# Design review: a minibinder against holo-[acyl-carrier-protein] synthase

The target was holo-[acyl-carrier-protein] synthase from Atribacterota.

Target sequence: MNPKVYVGIDLINLSRVKKTLSRCEKRFVNRIATSAELEYYRGGSERRFIEGVASLFAVKEAVKKIFLQKNLNPSWKHIQVFHHPSGKPWISLTEEPLKQKFESISLSLSHTAEMVVAVAVGVERLIDNTEA

Starting binder sequence: QSLADFLYDLFNEVSSRNPGVSFEIFSQAVVKAMPGQPIKLVVKMLAALIKVAERLYKEGRITEEEFKRIYSRLKAALEAAEKDLAAEEAAAQ

Here is the predicted structure of the unmutated complex.
């Protein structure tokens, strides 16, 4: 049986994020992320923070698009983004029905001076009928 | 880091965690995610997937038959996207 694979992609313009943060940083950031997620990005340069918030937003959008293909609409905070010591991102899903949908979700991020691209790949969890 | 390197690394991670996911399955899923994306991104992603297919073939990780099938599909999609991009750029002038 071949696994079903779902891809979500999101493209974020850094200048747009910078403008949003300059106007309403607290409202925007608190809507999309928990304090624990944001702690990773604090303490660096303004540029690093803008890129970090853009990356966080792009990853969550990409992951939400995977779930939309399964007729699920998780909130921003149901998808939490953390980092290994290496800096590699990973996600935690807060809700059990979300956790049950995919065997794995893999993430990749690419940056230019102007844009962030996030790609999320979900491999569907196969239900083995031989055990049912 | 090029977009092709980016997708190559992502495919390797996905396939190592999920041995049943071939590049053909992976690339089809990426193509299915293209509707609604900016046409410049679509063109870049399709071109990058072709580069990844070429790399995997050179590495002996897909057969010539698999490569030809995947390349034909991606090339057709890329050509269509390139026409859309050219039309969009002409209208912006």
């Amino acid at each position: 049986m071949n696994p079903k694979v779902y891809v979500g992609i999101d493209l974020i313009n850094l200048s747009r994020v910078k403008k949003t943060l300059s106007r309403c940083e607290k409202r925007f950031v608190n809507r999309i992320a928990t304090s624990a997620e944001l702690e990773y990005y604090r303490g660096g340069s303004e540029r690093r923070f803008i890129e970090g918030v853009a990356s966080l937003f792009a990853v969550k959008e990409a992951v939400k698009k995977i779930f939309l293909q399964k007729n699920l609409n998780p909130s921003w905070k149901h998808i939490q983004v953390f980092h290994h010591p290496s800096g590699k991102p990973w996600i935690s899903l807060t809700e059990e029905p979300l956790k049950q949908k995919f065997e794995s979700i893999s993430l990749s991020l690419s940056h230019t001076a102007e844009m962030v691209v996030a790609v999320a790949v979900g491999v569907e969890r196969l239900i083995d009928n031989t055990e049912a | 880091q090029s977009l092709a390197d980016f997708l190559y690394d992502l495919f390797n991670e996905v396939s190592s965690r999920n041995p049943g996911v071939s590049f053909e399955i992976f690339s089809q899923a990426v193509v299915k995610a293209m509707p609604g994306q900016p046409i410049k991104l679509v063109v870049k992603m399709l071109a990058a997937l072709i580069k990844v297919a070429e790399r995997l073939y050179k590495e002996g990780r897909i057969t010539e038959e698999e490569f030809k099938r995947i390349y034909s599909r991606l090339k057709a999609a890329l050509e269509a996207a390139e026409k859309d991009l050219a039309a969009e750029e002409a209208a912006a002038q």

All structures, and the effect of every substitution, were predicted by computation rather than measured.

## 1. A29->L

The binder bearing A29->L was predicted to underperform the starting design, which served as the first template. In binder helix 2, A29 rested against target strand residues V5 and V7. With leucine, the binder could not be placed reliably, suggesting too little room for a larger side chain.

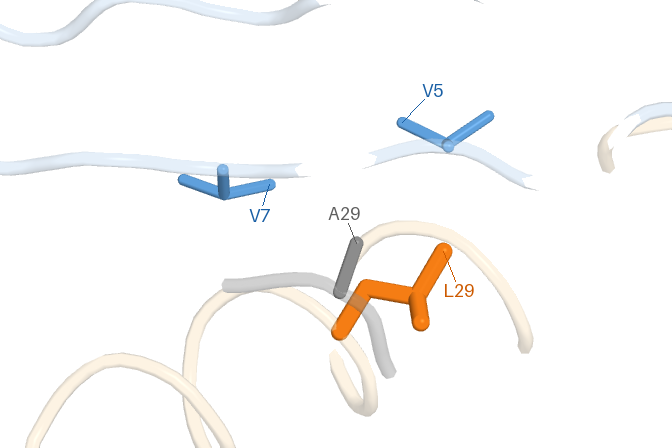
Binder A29->L beside target V5 and V7, with the old side chain gray, the new one orange and target residues blue. Throughout, dashed lines are the polar contacts of just the one model drawn; some don't hold up in repeat predictions, and the text doesn't count them.

## 2. L10->V and G20->M

For L10->V with G20->M, predicted affinity stayed near that of the template, which was kept. In helix 1, L10 lay across target S106, S108, V119 and V121, whereas the shorter valine only grazed S108 and V121. Methionine in the binder's loop settled against target P3, which glycine had hardly reached. That gain may have offset the loss, but neither substitution was tested alone.

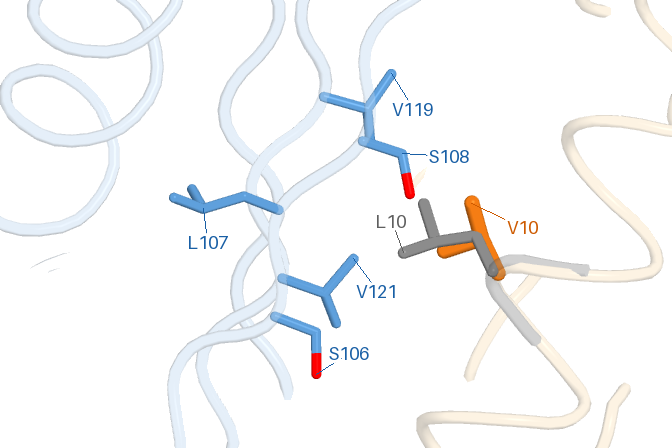
Binder L10->V with target S106, L107, S108, V119 and V121.

## 3. S15->K

Compared with the template, S15->K came out far better in the predictions. Neither serine nor lysine at this helix 1 position kept a steady contact with the target, although nearby binder R17 gained a hydrogen bond to the backbone of target I105. The benefit may have been indirect, perhaps because lysine favors a helix more than serine does. This variant became the template.

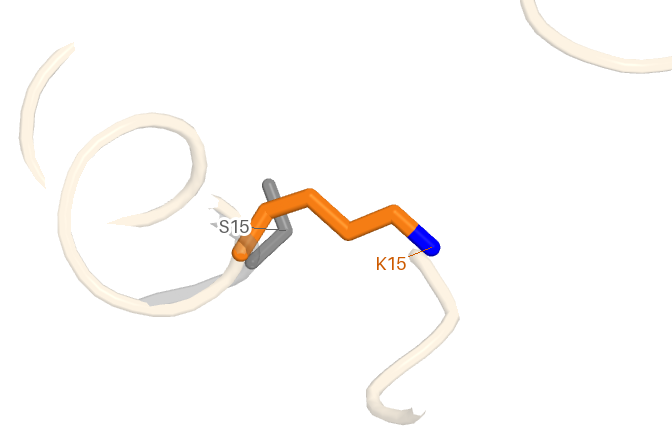
Binder S15->K, with no target residue near enough to be drawn.

## 4. M45->I

With M45->I in place, modelled binding was far weaker than for the template. In helix 3, M45 had only brushed target I9 and V119, while isoleucine packed against I9. These contacts did not explain so large a loss. M45 was kept.

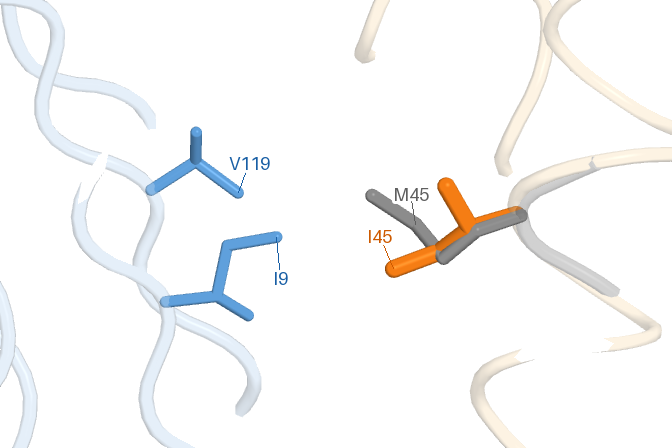
Binder M45->I beside target I9 and V119.

## 5. R17->N and G20->Y

The variant carrying R17->N and G20->Y was predicted to fall far short of the template. From helix 1, R17 had hydrogen-bonded to target S106 and the I105 backbone; the shorter, neutral asparagine merely skimmed target S104 and S106. Tyrosine in the loop added packing against target P3. Losing arginine seemed the likelier cause, though this variant could not separate the two.

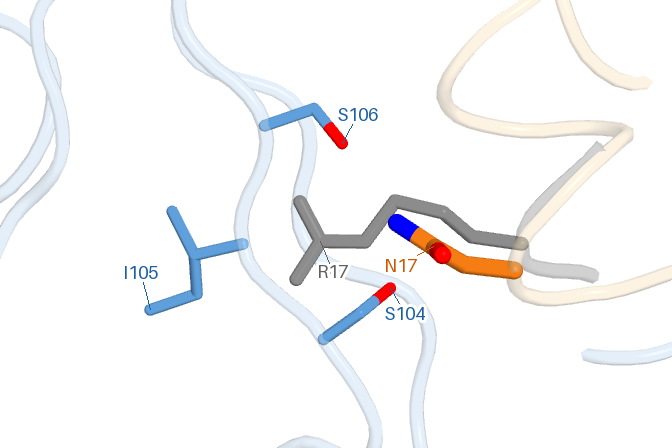
Binder R17->N with target S104, I105 and S106.

## 6. A29->I

Predicted affinity for A29->I dropped sharply versus the template. Where alanine had fitted against target V5 and V7, isoleucine left the binder without a dependable placement. Together with the leucine variant, this suggested that small size mattered more here than added hydrophobic surface.

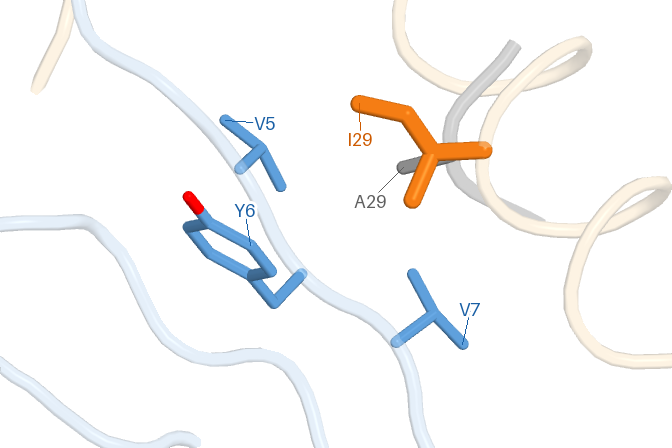
Binder A29->I near target V5, Y6 and V7.

## 7. L10->I and E13->V

Set against the template, L10->I with E13->V was computed to be far worse. Isoleucine kept leucine's packing partners and added target L107. In helix 1, E13 had formed a salt bridge with target K88 and leaned on S106, but valine scarcely reached either. Binder R17 also lost its bond to target I105, and binder P38 its packing against target L11. Removing the carboxylate from a polar patch was the more plausible cause, though it was not isolated.

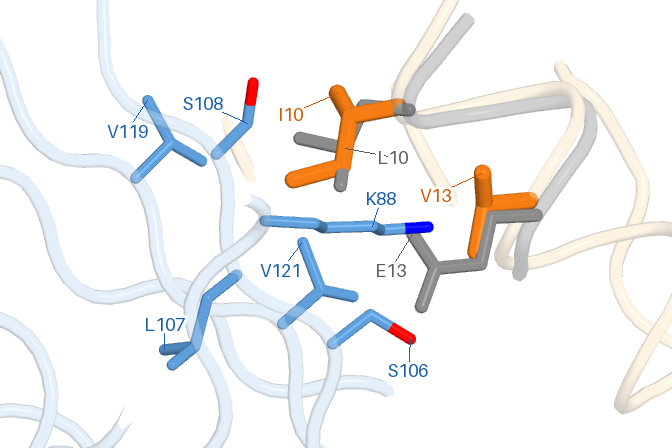
Binder L10->I and E13->V with target K88, S106, L107, S108, V119 and V121.

## 8. L10->Q

With L10->Q in place, binding was expected to be far weaker than for the template. Leucine had covered a patch that included target V119 and V121, and glutamine yielded no trustworthy bound arrangement. Burying a polar amide against those valines was probably unfavorable.

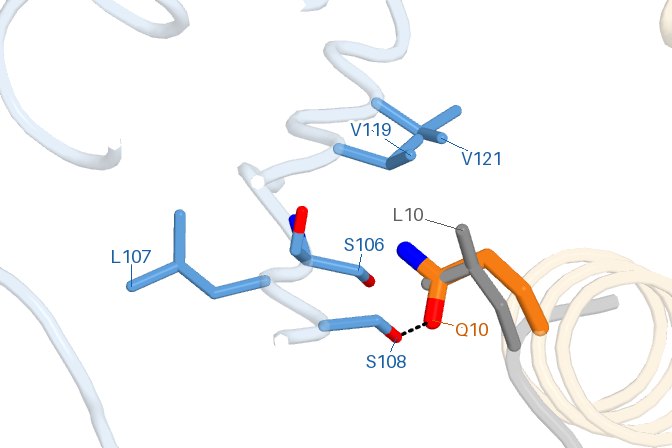
Binder L10->Q with target S106, L107, S108, V119 and V121.

## 9. R17->S

The binder bearing R17->S underperformed the template by a wide predicted margin. Arginine's hydrogen bonds to target I105 and S106 disappeared, and serine made no lasting contact in their place. This single substitution showed that position 17 mattered, possibly for its reach, its positive charge or both.

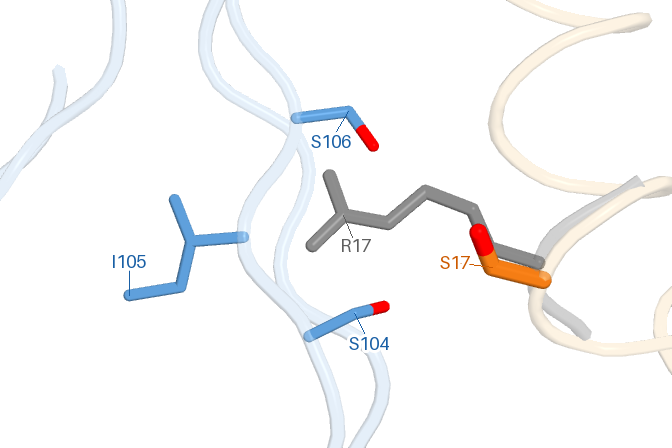
Binder R17->S beside target S104, I105 and S106.

## 10. E13->D and N18->H

Predicted affinity was roughly retained with E13->D and N18->H, and the template stood. Aspartate gave up the salt bridge to target K88 but hydrogen-bonded to target S106. In the loop, histidine preserved asparagine's hydrogen bond to target S104 and its packing against V123, and also reached E103.

Elsewhere, binder F6 lost its packing with target S108 and V119, while binder R17 lost its bond to target I105 and approached the like charge of K88. Gains and losses may have balanced.

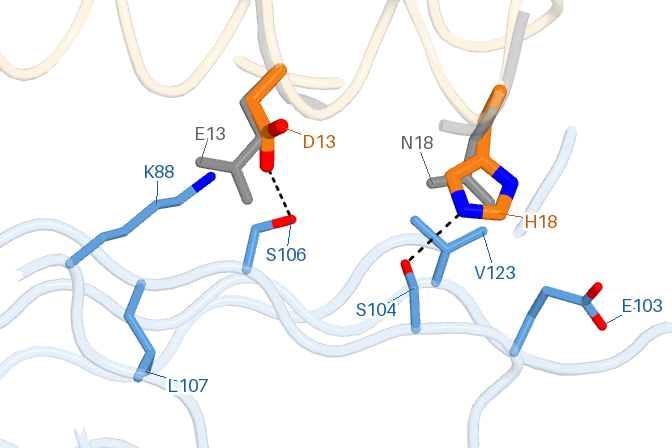
Binder E13->D and N18->H with target K88, E103, S104, S106, L107 and V123.

## 11. N18->Q

Relative to the template, N18->Q gave a far worse prediction. The longer amide lay against target E103 and V123 but lacked the hydrogen bond to S104. Binder R17 lost its bonds to target I105 and S106, and binder P38 its packing with target L11, although binder F26 gained contact with target V121. Because histidine had kept the S104 bond in a tolerated variant, that bond may have helped position the loop.

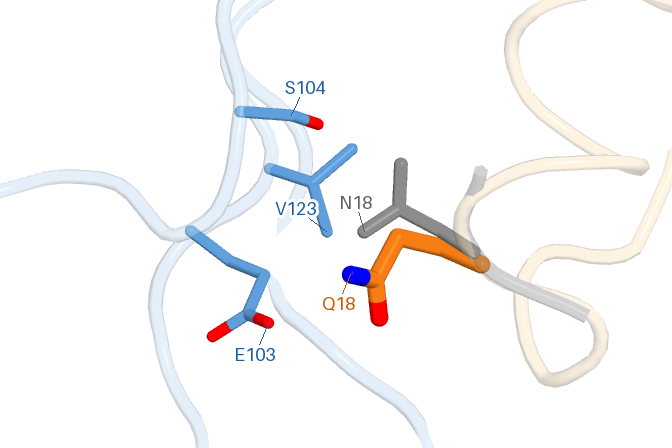
Binder N18->Q near target E103, S104 and V123.

## 12. R17->K and K44->D

With R17->K and K44->D in place, predicted binding was stronger than for the template. Lysine only grazed target S104, I105 and S106, without arginine's hydrogen bonds, and position 44 in helix 3 had no steady target contact before or after. The contacts therefore did not explain the gain, and neither substitution could be credited alone. Unlike asparagine and serine, lysine kept a long, positive side chain at position 17, which may have mattered more than particular bonds. Both substitutions entered the template.

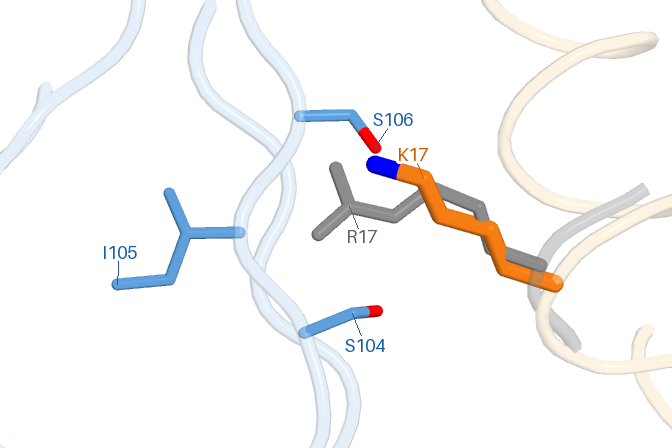
Binder R17->K with target S104, I105 and S106.

## 13. E13->N and A33->W

The variant bearing E13->N and A33->W was predicted to underperform the template. Asparagine traded glutamate's interactions with target K88 and S106 for a hydrogen bond to S108. In helix 2, A33 had sat against target V7 and I9, whereas tryptophan met target D10 and L11, and the binder lay differently on the target. The bulky ring may have forced that shift, though the lost charge could also have contributed.

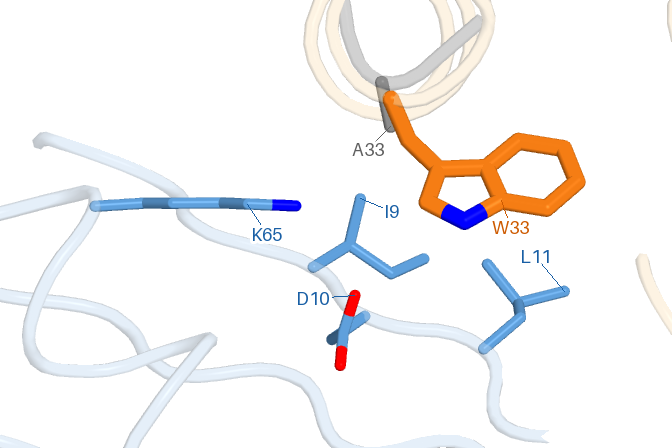
Binder A33->W near target I9, D10, L11 and K65, with the old binder overlaid on the new pose.

## 14. F6->H

For F6->H, predicted affinity improved over the template. In helix 1, phenylalanine had contacted target L109 and S110; histidine kept only S110, and binder M34 lost its packing against target I9. A smaller, more polar ring may have suited the serine's surroundings, but the contacts alone did not account for the gain. H6 was carried forward.

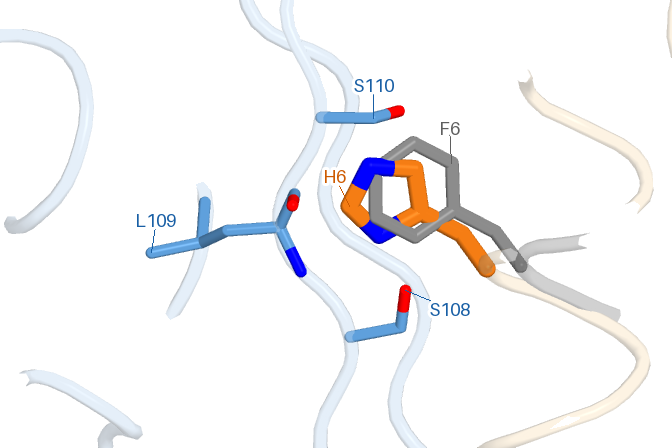
Binder F6->H beside target S108, L109 and S110.

## 15. H6->E and E13->D

Against the template, H6->E with E13->D was computed to be about equivalent. Glutamate at position 6 reached target L109 as well as S110. Aspartate kept the hydrogen bond to target S106 but lost the K88 salt bridge, and binder M45 gained packing against target I9. Neither a ring at position 6 nor that bridge appeared essential in this combination. The template was unchanged.

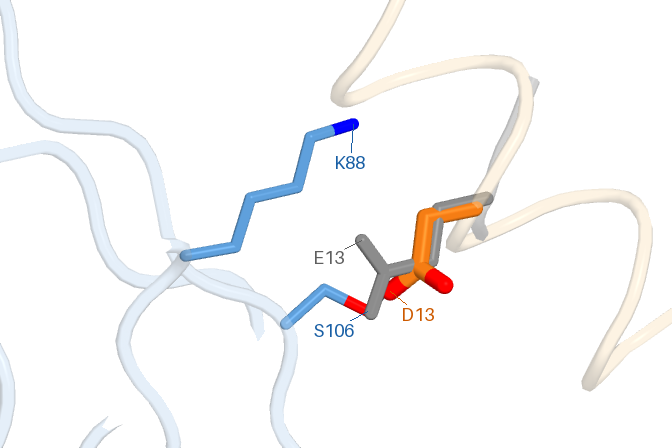
Binder E13->D with target K88 and S106.

## 16. E13->D and N18->H

With E13->D and N18->H placed in the updated template, modelled binding was about the same as without them. This time aspartate held both the salt bridge to target K88 and the hydrogen bond to S106. Histidine again preserved the contacts with target S104 and V123 and added E103. The pair was thus tolerated in two backgrounds, but was not adopted.

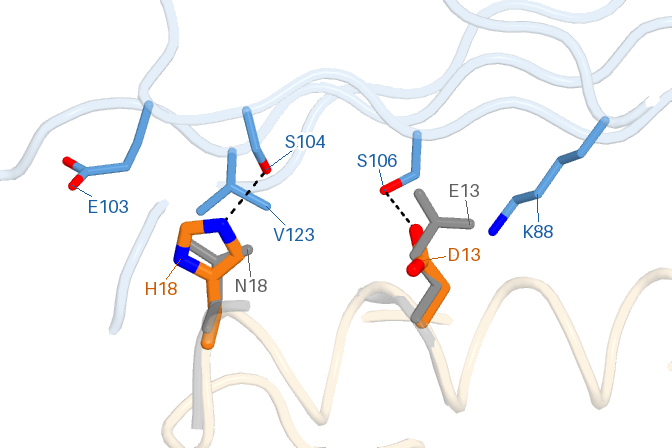
Binder E13->D and N18->H with target K88, E103, S104, S106 and V123.

## The final design and what the predictions favored

The best design was variant 14, which carried F6->H, S15->K, R17->K and K44->D and was predicted to bind far better than the start.

Final sequence: QSLADHLYDLFNEVKSKNPGVSFEIFSQAVVKAMPGQPIKLVVDMLAALIKVAERLYKEGRITEEEFKRIYSRLKAALEAAEKDLAAEEAAAQ

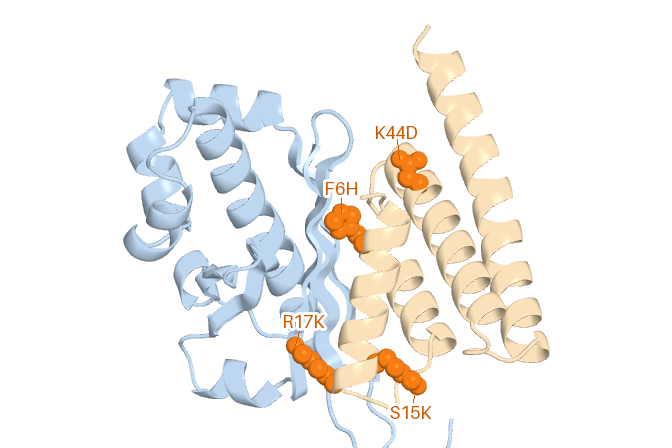
The final complex, with the target pale blue, the binder pale orange and side chains that differ from the start as orange spheres.

The predictions favored a binder that covered the target's hydrophobic strand residues with nonpolar side chains. Binder L10 and V14 met target V121, with L10 also covering V119. Binder V21, I25, A29, V30 and A33 lined target V5, V7 and I9. Binder P38 and L41 rested on target L11, and binder Q37 hydrogen-bonded to the target I9 backbone. Of these positions, only 10, 29 and 33 were varied.

Near target K88, S104 and S106, the predictions favored an acidic residue at binder position 13, a long positive one at 17, and asparagine or histidine at 18 to bond with S104. They also preferred histidine to phenylalanine at 6, and lysine to serine at 15.

They argued against a bulky side chain at binder position 29, glutamine at 10 or 18, serine at 17 and isoleucine at 45. Neutral residues at 13, asparagine at 17 and tryptophan at 33 also looked best avoided, although that evidence came only from paired substitutions.